Engineer: The target is a DUF6292 domain-containing protein from Actinoplanes.

Target sequence: MRTWSAGTAAHWCYLRAVAEAFEAAGMPVADWRADPGPPRDGWIPFDRSRASIVVWDHDQAGLGWSEIAGWYLLLINSPGRRVTIPLPVPLVAAPPTVIAAVAVRVGPAPSAIRSPGSSGHRDLPDADAGPGTPELERALSRYG

Starting minibinder: MEPELSREDQMFIFFVLADFRRLARERGGPEAPLREAIEQIEDYFPGEPELFEAALRRFLAEIRQ

Analyst: The structures and binding effects discussed here are model predictions, not experimental findings.

Engineer: What happens on swapping binder arginine 22 to glutamate?

Analyst: Predicted binding is weaker. Arg22, in the first helix, forms a salt bridge with target Asp47 and a hydrogen bond to Ala30's backbone. Glutamate cannot be placed reliably, but its negative charge probably suits Asp47 poorly.

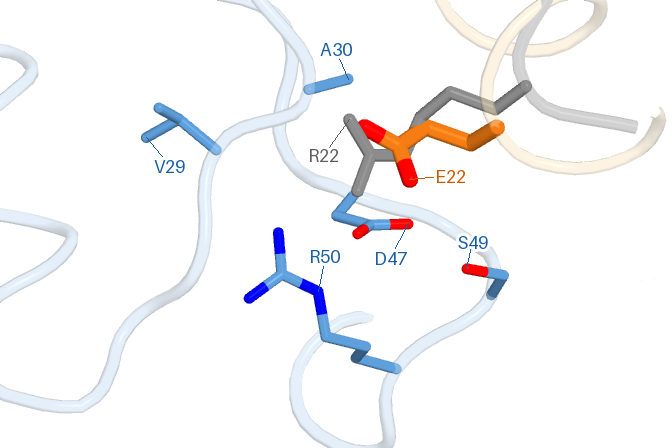
Arginine 22 to glutamate near target Ala30, Asp47 and Arg50, with the old side chain gray, the new one orange and target residues blue. These views use one predicted model apiece and draw its polar contacts as dashes; only those that persist from model to model count as bonds in the text.

Engineer: And phenylalanine 14 to histidine, with glutamine 40 to tyrosine?

Analyst: Predicted affinity is much lower. Phe14, also in the first helix, lies against target Asp31, Trp32, Arg33, Trp43 and Pro45, while Gln40, in the second, hydrogen-bonds to target Gln60. Histidine may be too polar, but the variant's position is uncertain and either swap could be responsible.

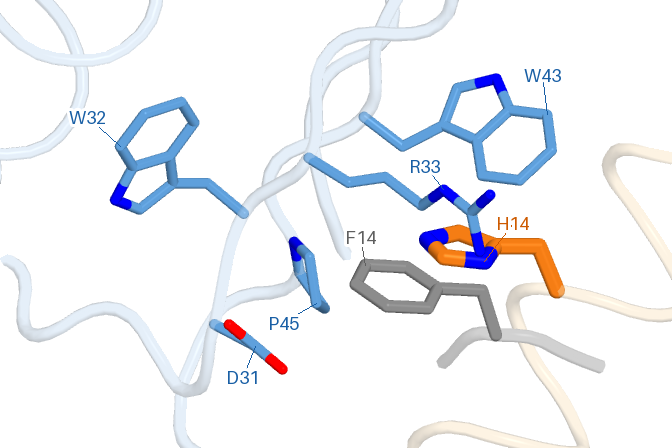
Phenylalanine 14 to histidine, laid onto the earlier pose, beside target Trp32, Trp43 and Pro45.

Engineer: What about phenylalanine 15 to leucine, plus glutamine 40 to lysine?

Analyst: The pair weakens predicted binding. Phe15 spans target Pro45, Gln60, Ala61, Gly62 and Leu74, whereas leucine reaches only the first two. Lys40 merely grazes Gln60, losing the hydrogen bond. Either loss could matter.

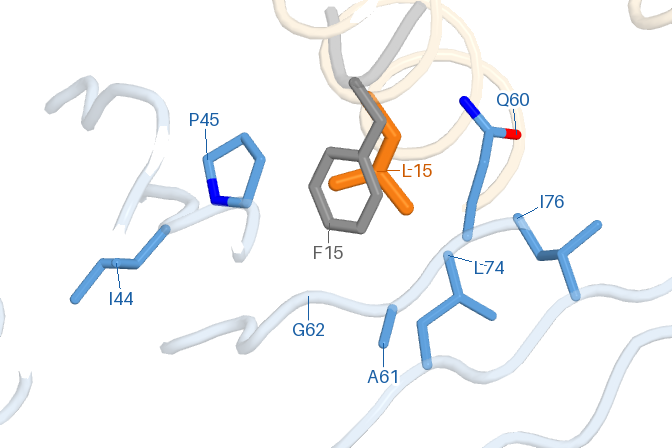
Phenylalanine 15 to leucine, with target Pro45, Gln60, Gly62 and Leu74.

Engineer: Suppose the only swap is phenylalanine 15 to valine.

Analyst: Predicted affinity is lower. Valine also touches just target Pro45 and Gln60, suggesting that it is too short to cover the patch. The binder's Arg22 salt bridge and Gln40 hydrogen bond disappear too.

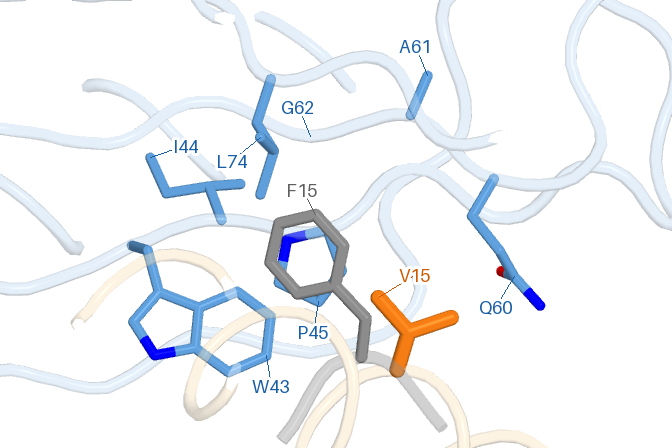
Phenylalanine 15 to valine, with target Pro45, Gln60 and Leu74.

Engineer: How does aspartate 19 to tryptophan fare alongside glutamine 40 to glycine?

Analyst: Binding is predicted to be far weaker. Asp19, on the first helix, pairs with target Arg48, and tryptophan has no charge to do so. Glycine removes the side chain that meets target Gln60 and may loosen the second helix. No dependable pose emerges, and the effects cannot be separated.

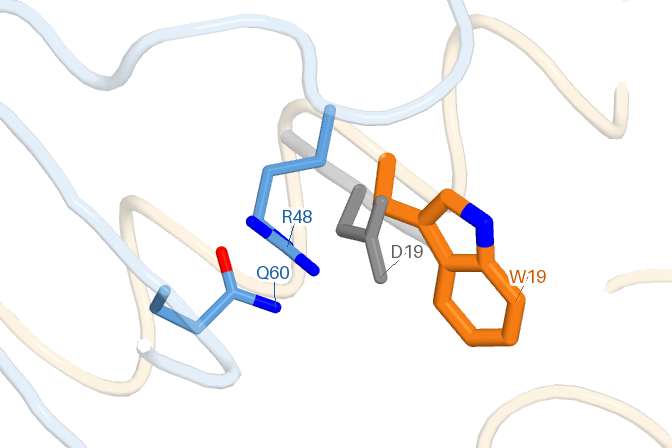
Aspartate 19 to tryptophan, near target Arg48 and Gln60.

Engineer: What does phenylalanine 15 to methionine do?

Analyst: Predicted affinity is essentially unchanged. Methionine, long and flexible, touches the same target residues as phenylalanine, so nonpolar reach may matter more than an aromatic ring. The starting design remains the current lead.

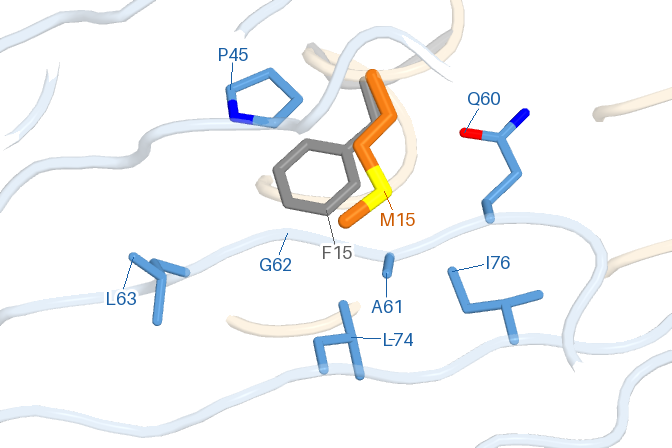
Phenylalanine 15 to methionine, with target Pro45, Gln60, Gly62 and Leu74.

Engineer: And phenylalanine 15 to tryptophan?

Analyst: This gives weaker predicted binding. Tryptophan keeps target Pro45 and Gln60, adding contact with Arg48 and a hydrogen bond to Phe46's backbone, but leaves Ala61, Gly62 and Leu74. The larger ring apparently cannot lie where phenylalanine does. Binder Gln40 also loses its hydrogen bond.

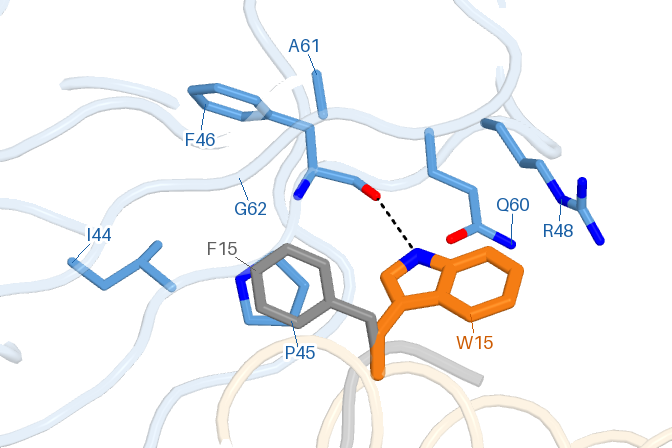
Phenylalanine 15 to tryptophan, with target Pro45, Phe46, Arg48 and Gln60.

Engineer: How about phenylalanine 14 to tryptophan?

Analyst: Affinity is predicted to be lower. Phe14's site between target Trp32, Trp43 and Pro45 may be shaped closely to its ring, though the tryptophan's placement is too uncertain to confirm that.

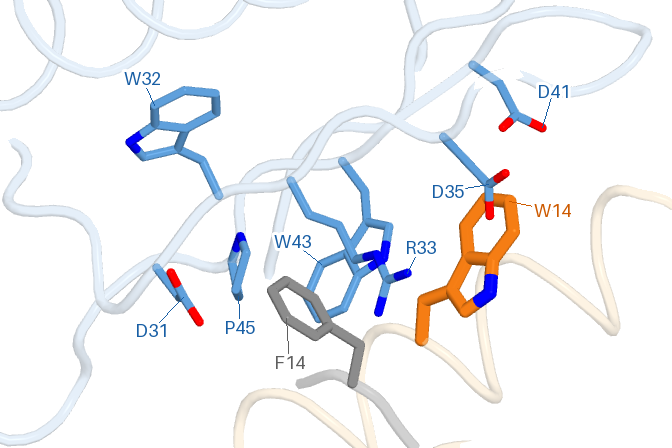
Phenylalanine 14 to tryptophan, among target Trp32, Arg33, Trp43 and Pro45.

Engineer: What comes of arginine 7 to tyrosine with methionine 11 to tyrosine?

Analyst: Predicted binding is much weaker. Early in the first helix, Arg7 forms salt bridges with target Asp35 and Asp41, and Met11 nestles against target Trp43, Tyr72 and Leu74. Lost charge or added bulk could explain it, but the variant has no trustworthy pose.

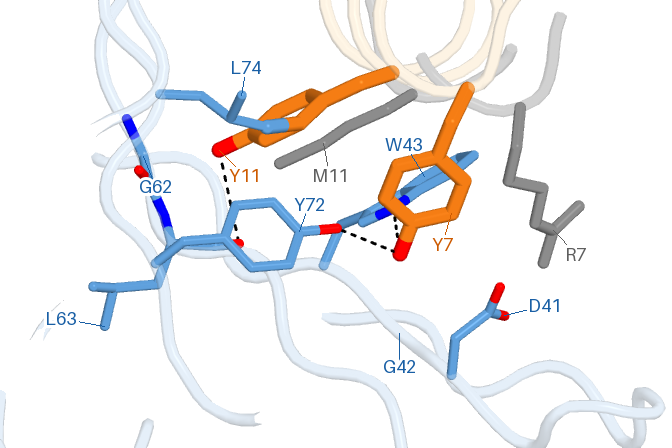
Arginine 7 and methionine 11 to tyrosine, near target Asp41, Trp43, Tyr72 and Leu74.

Engineer: And glutamate 8 to leucine, together with glutamate 53 to arginine?

Analyst: Predicted affinity is much higher, and this variant becomes the current lead. Glu8 only brushes target Leu74, Arg82 and Thr84, while leucine settles against all three, plausibly extending the nonpolar interface. Position 53, in the third helix, makes no lasting target contact before or after. Leu8 is the likelier contributor, but neither swap appears alone.

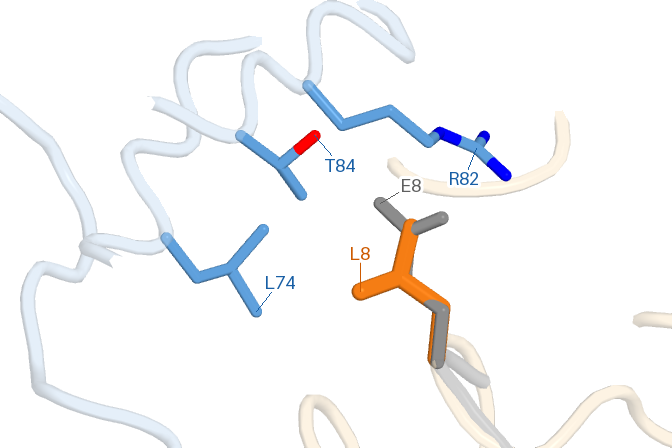
Glutamate 8 to leucine, with target Leu74, Arg82 and Thr84.

Engineer: What follows from phenylalanine 12 to valine?

Analyst: Predicted binding is stronger, so Val12 joins Leu8 and Arg53 in the current lead. Phe12 touches only target Ile76, whereas valine also meets Arg82. Binder Phe15 now reaches Ile76 too, and binder Tyr44 meets target Asp59. A smaller side chain may let its neighbors settle, although binder Gln40 and Tyr44 lose hydrogen bonds and Leu8 leaves target Thr84.

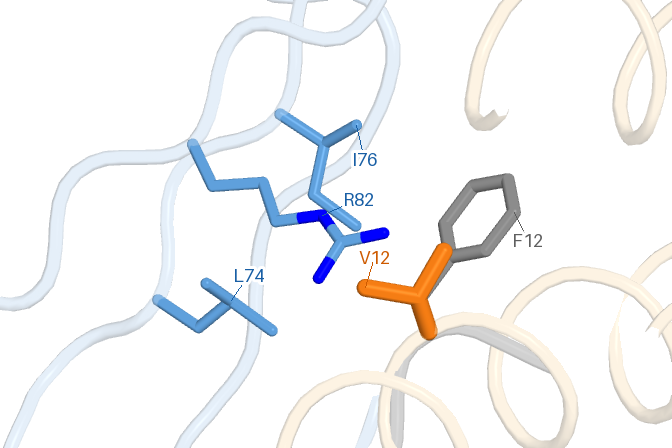
Phenylalanine 12 to valine, with target Leu74, Ile76 and Arg82.

Engineer: What does phenylalanine 15 to valine do in this background?

Analyst: It makes predicted affinity far lower. Valine keeps target Pro45, Gln60 and Ile76 but gives up Ala61, Gly62 and Leu74, again suggesting too little reach.

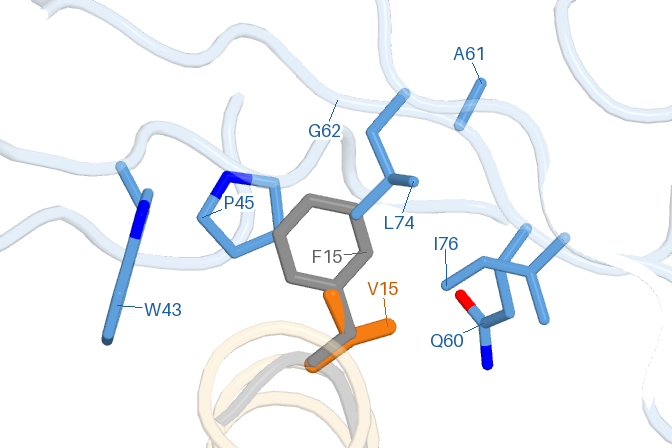
Phenylalanine 15 to valine, with target Pro45, Gly62, Leu74 and Ile76.

Engineer: And methionine 11 to phenylalanine?

Analyst: Predicted binding becomes much weaker. The ring keeps target Trp43, Tyr72 and Leu74 and adds Leu63 and Gly64, so lost contacts do not explain this. A rigid ring may fit less comfortably than a flexible chain.

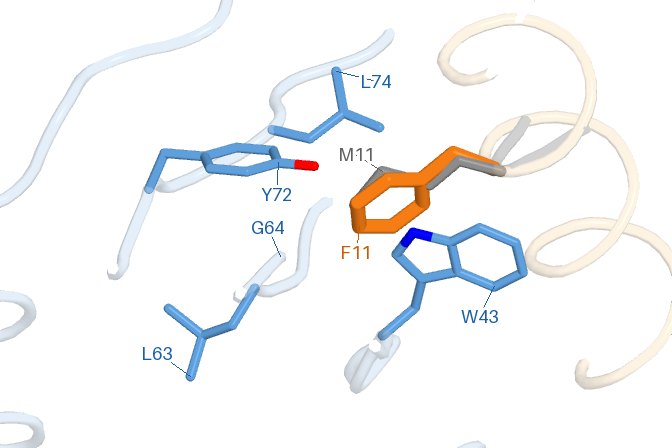
Methionine 11 to phenylalanine, among target Trp43, Leu63, Gly64, Tyr72 and Leu74.

Engineer: What about phenylalanine 14 to leucine, with arginine 22 to glutamine?

Analyst: Together they leave predicted affinity much lower. Leucine lacks the flat ring that rests against target Trp32, Trp43 and Pro45, and neutral glutamine cannot form the salt bridge to target Asp47. The pose is uncertain, and either change could contribute.

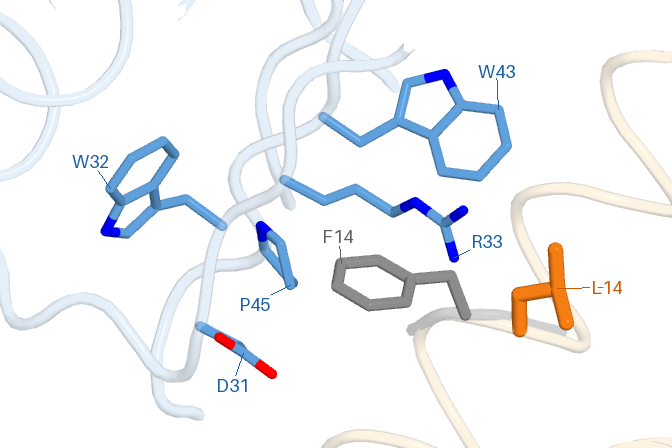
Phenylalanine 14 to leucine, laid onto the earlier pose, beside target Trp32, Trp43 and Pro45.

Engineer: How does phenylalanine 15 to tyrosine compare?

Analyst: Far weaker binding is predicted. Tyrosine keeps most of the contacts and hydrogen-bonds to target Leu63's backbone, but loses Gln60. Burying its hydroxyl may cost more than that bond returns. Binder Arg22 also moves near target Arg48, a like charge.

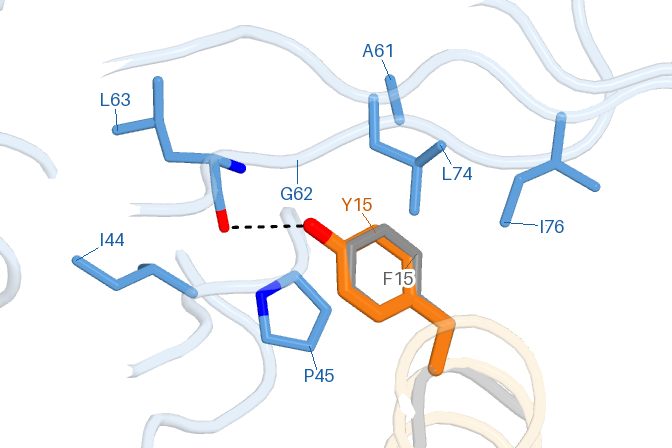
Phenylalanine 15 to tyrosine, with target Pro45, Gly62, Leu63 and Leu74.

Engineer: And methionine 11 to asparagine?

Analyst: Affinity is much lower in the prediction. Asparagine still touches target Trp43 and Leu74, and trades packing against Tyr72 for a hydrogen bond. A short polar group probably fills this hydrophobic site poorly. Here too, binder Arg22 approaches target Arg48.

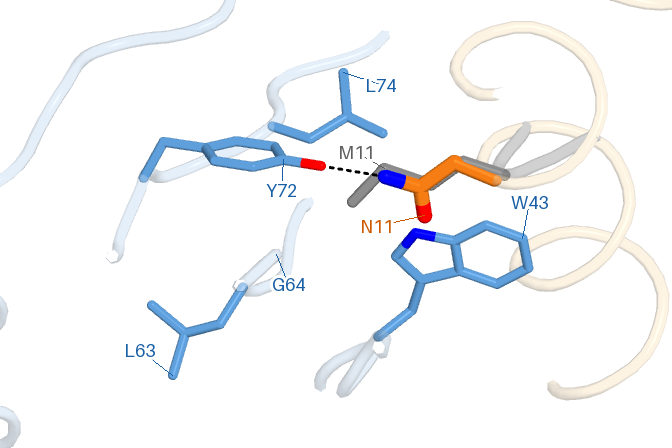
Methionine 11 to asparagine, with target Trp43, Tyr72 and Leu74.

Engineer: Which design is best overall?

Analyst: The one carrying Leu8, Val12 and Arg53. Its interface is confidently modelled, and its predicted binding is far stronger than the starting design's.

Final sequence: MEPELSRLDQMVIFFVLADFRRLARERGGPEAPLREAIEQIEDYFPGEPELFRAALRRFLAEIRQ

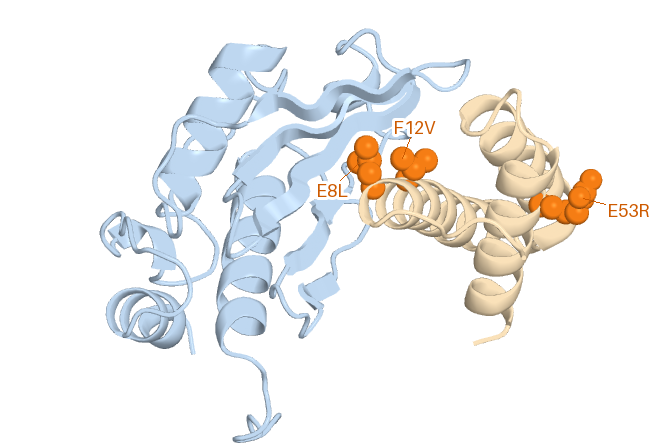
The final complex, with the target pale blue, the binder pale orange and side chains that differ from the start as orange spheres.

Engineer: What does this target want from a binder?

Analyst: The predictions favor a helix laying well-fitted nonpolar side chains across the target's strands. That means flexible Met11 against target Trp43, Tyr72 and Leu74, Phe14 against Trp32 and Pro45, and Phe15 reaching from Pro45 to Leu74. Methionine does about as well at position 15 in the starting design. Small Val12 suits target Ile76 and Arg82, and Leu8 probably helps beside Leu74, though it arrives with Arg53.

Around that core, the favored design pairs binder Arg7 with target Asp35 and Asp41, binder Asp9 with Arg82, binder Asp19 with Arg48, and binder Arg22 with Asp47. Only Arg22 is swapped alone, so the others are less firmly supported. The binder's Asp43, Tyr44 and Pro46 add contacts around target Ile76 and Gly80.

The predictions disfavor a negative charge at binder position 22, rings or short polar groups at 11, tryptophan at 14, and valine, tryptophan or tyrosine at 15. In this core, an extra contact or hydrogen bond does not appear to make up for a poor fit.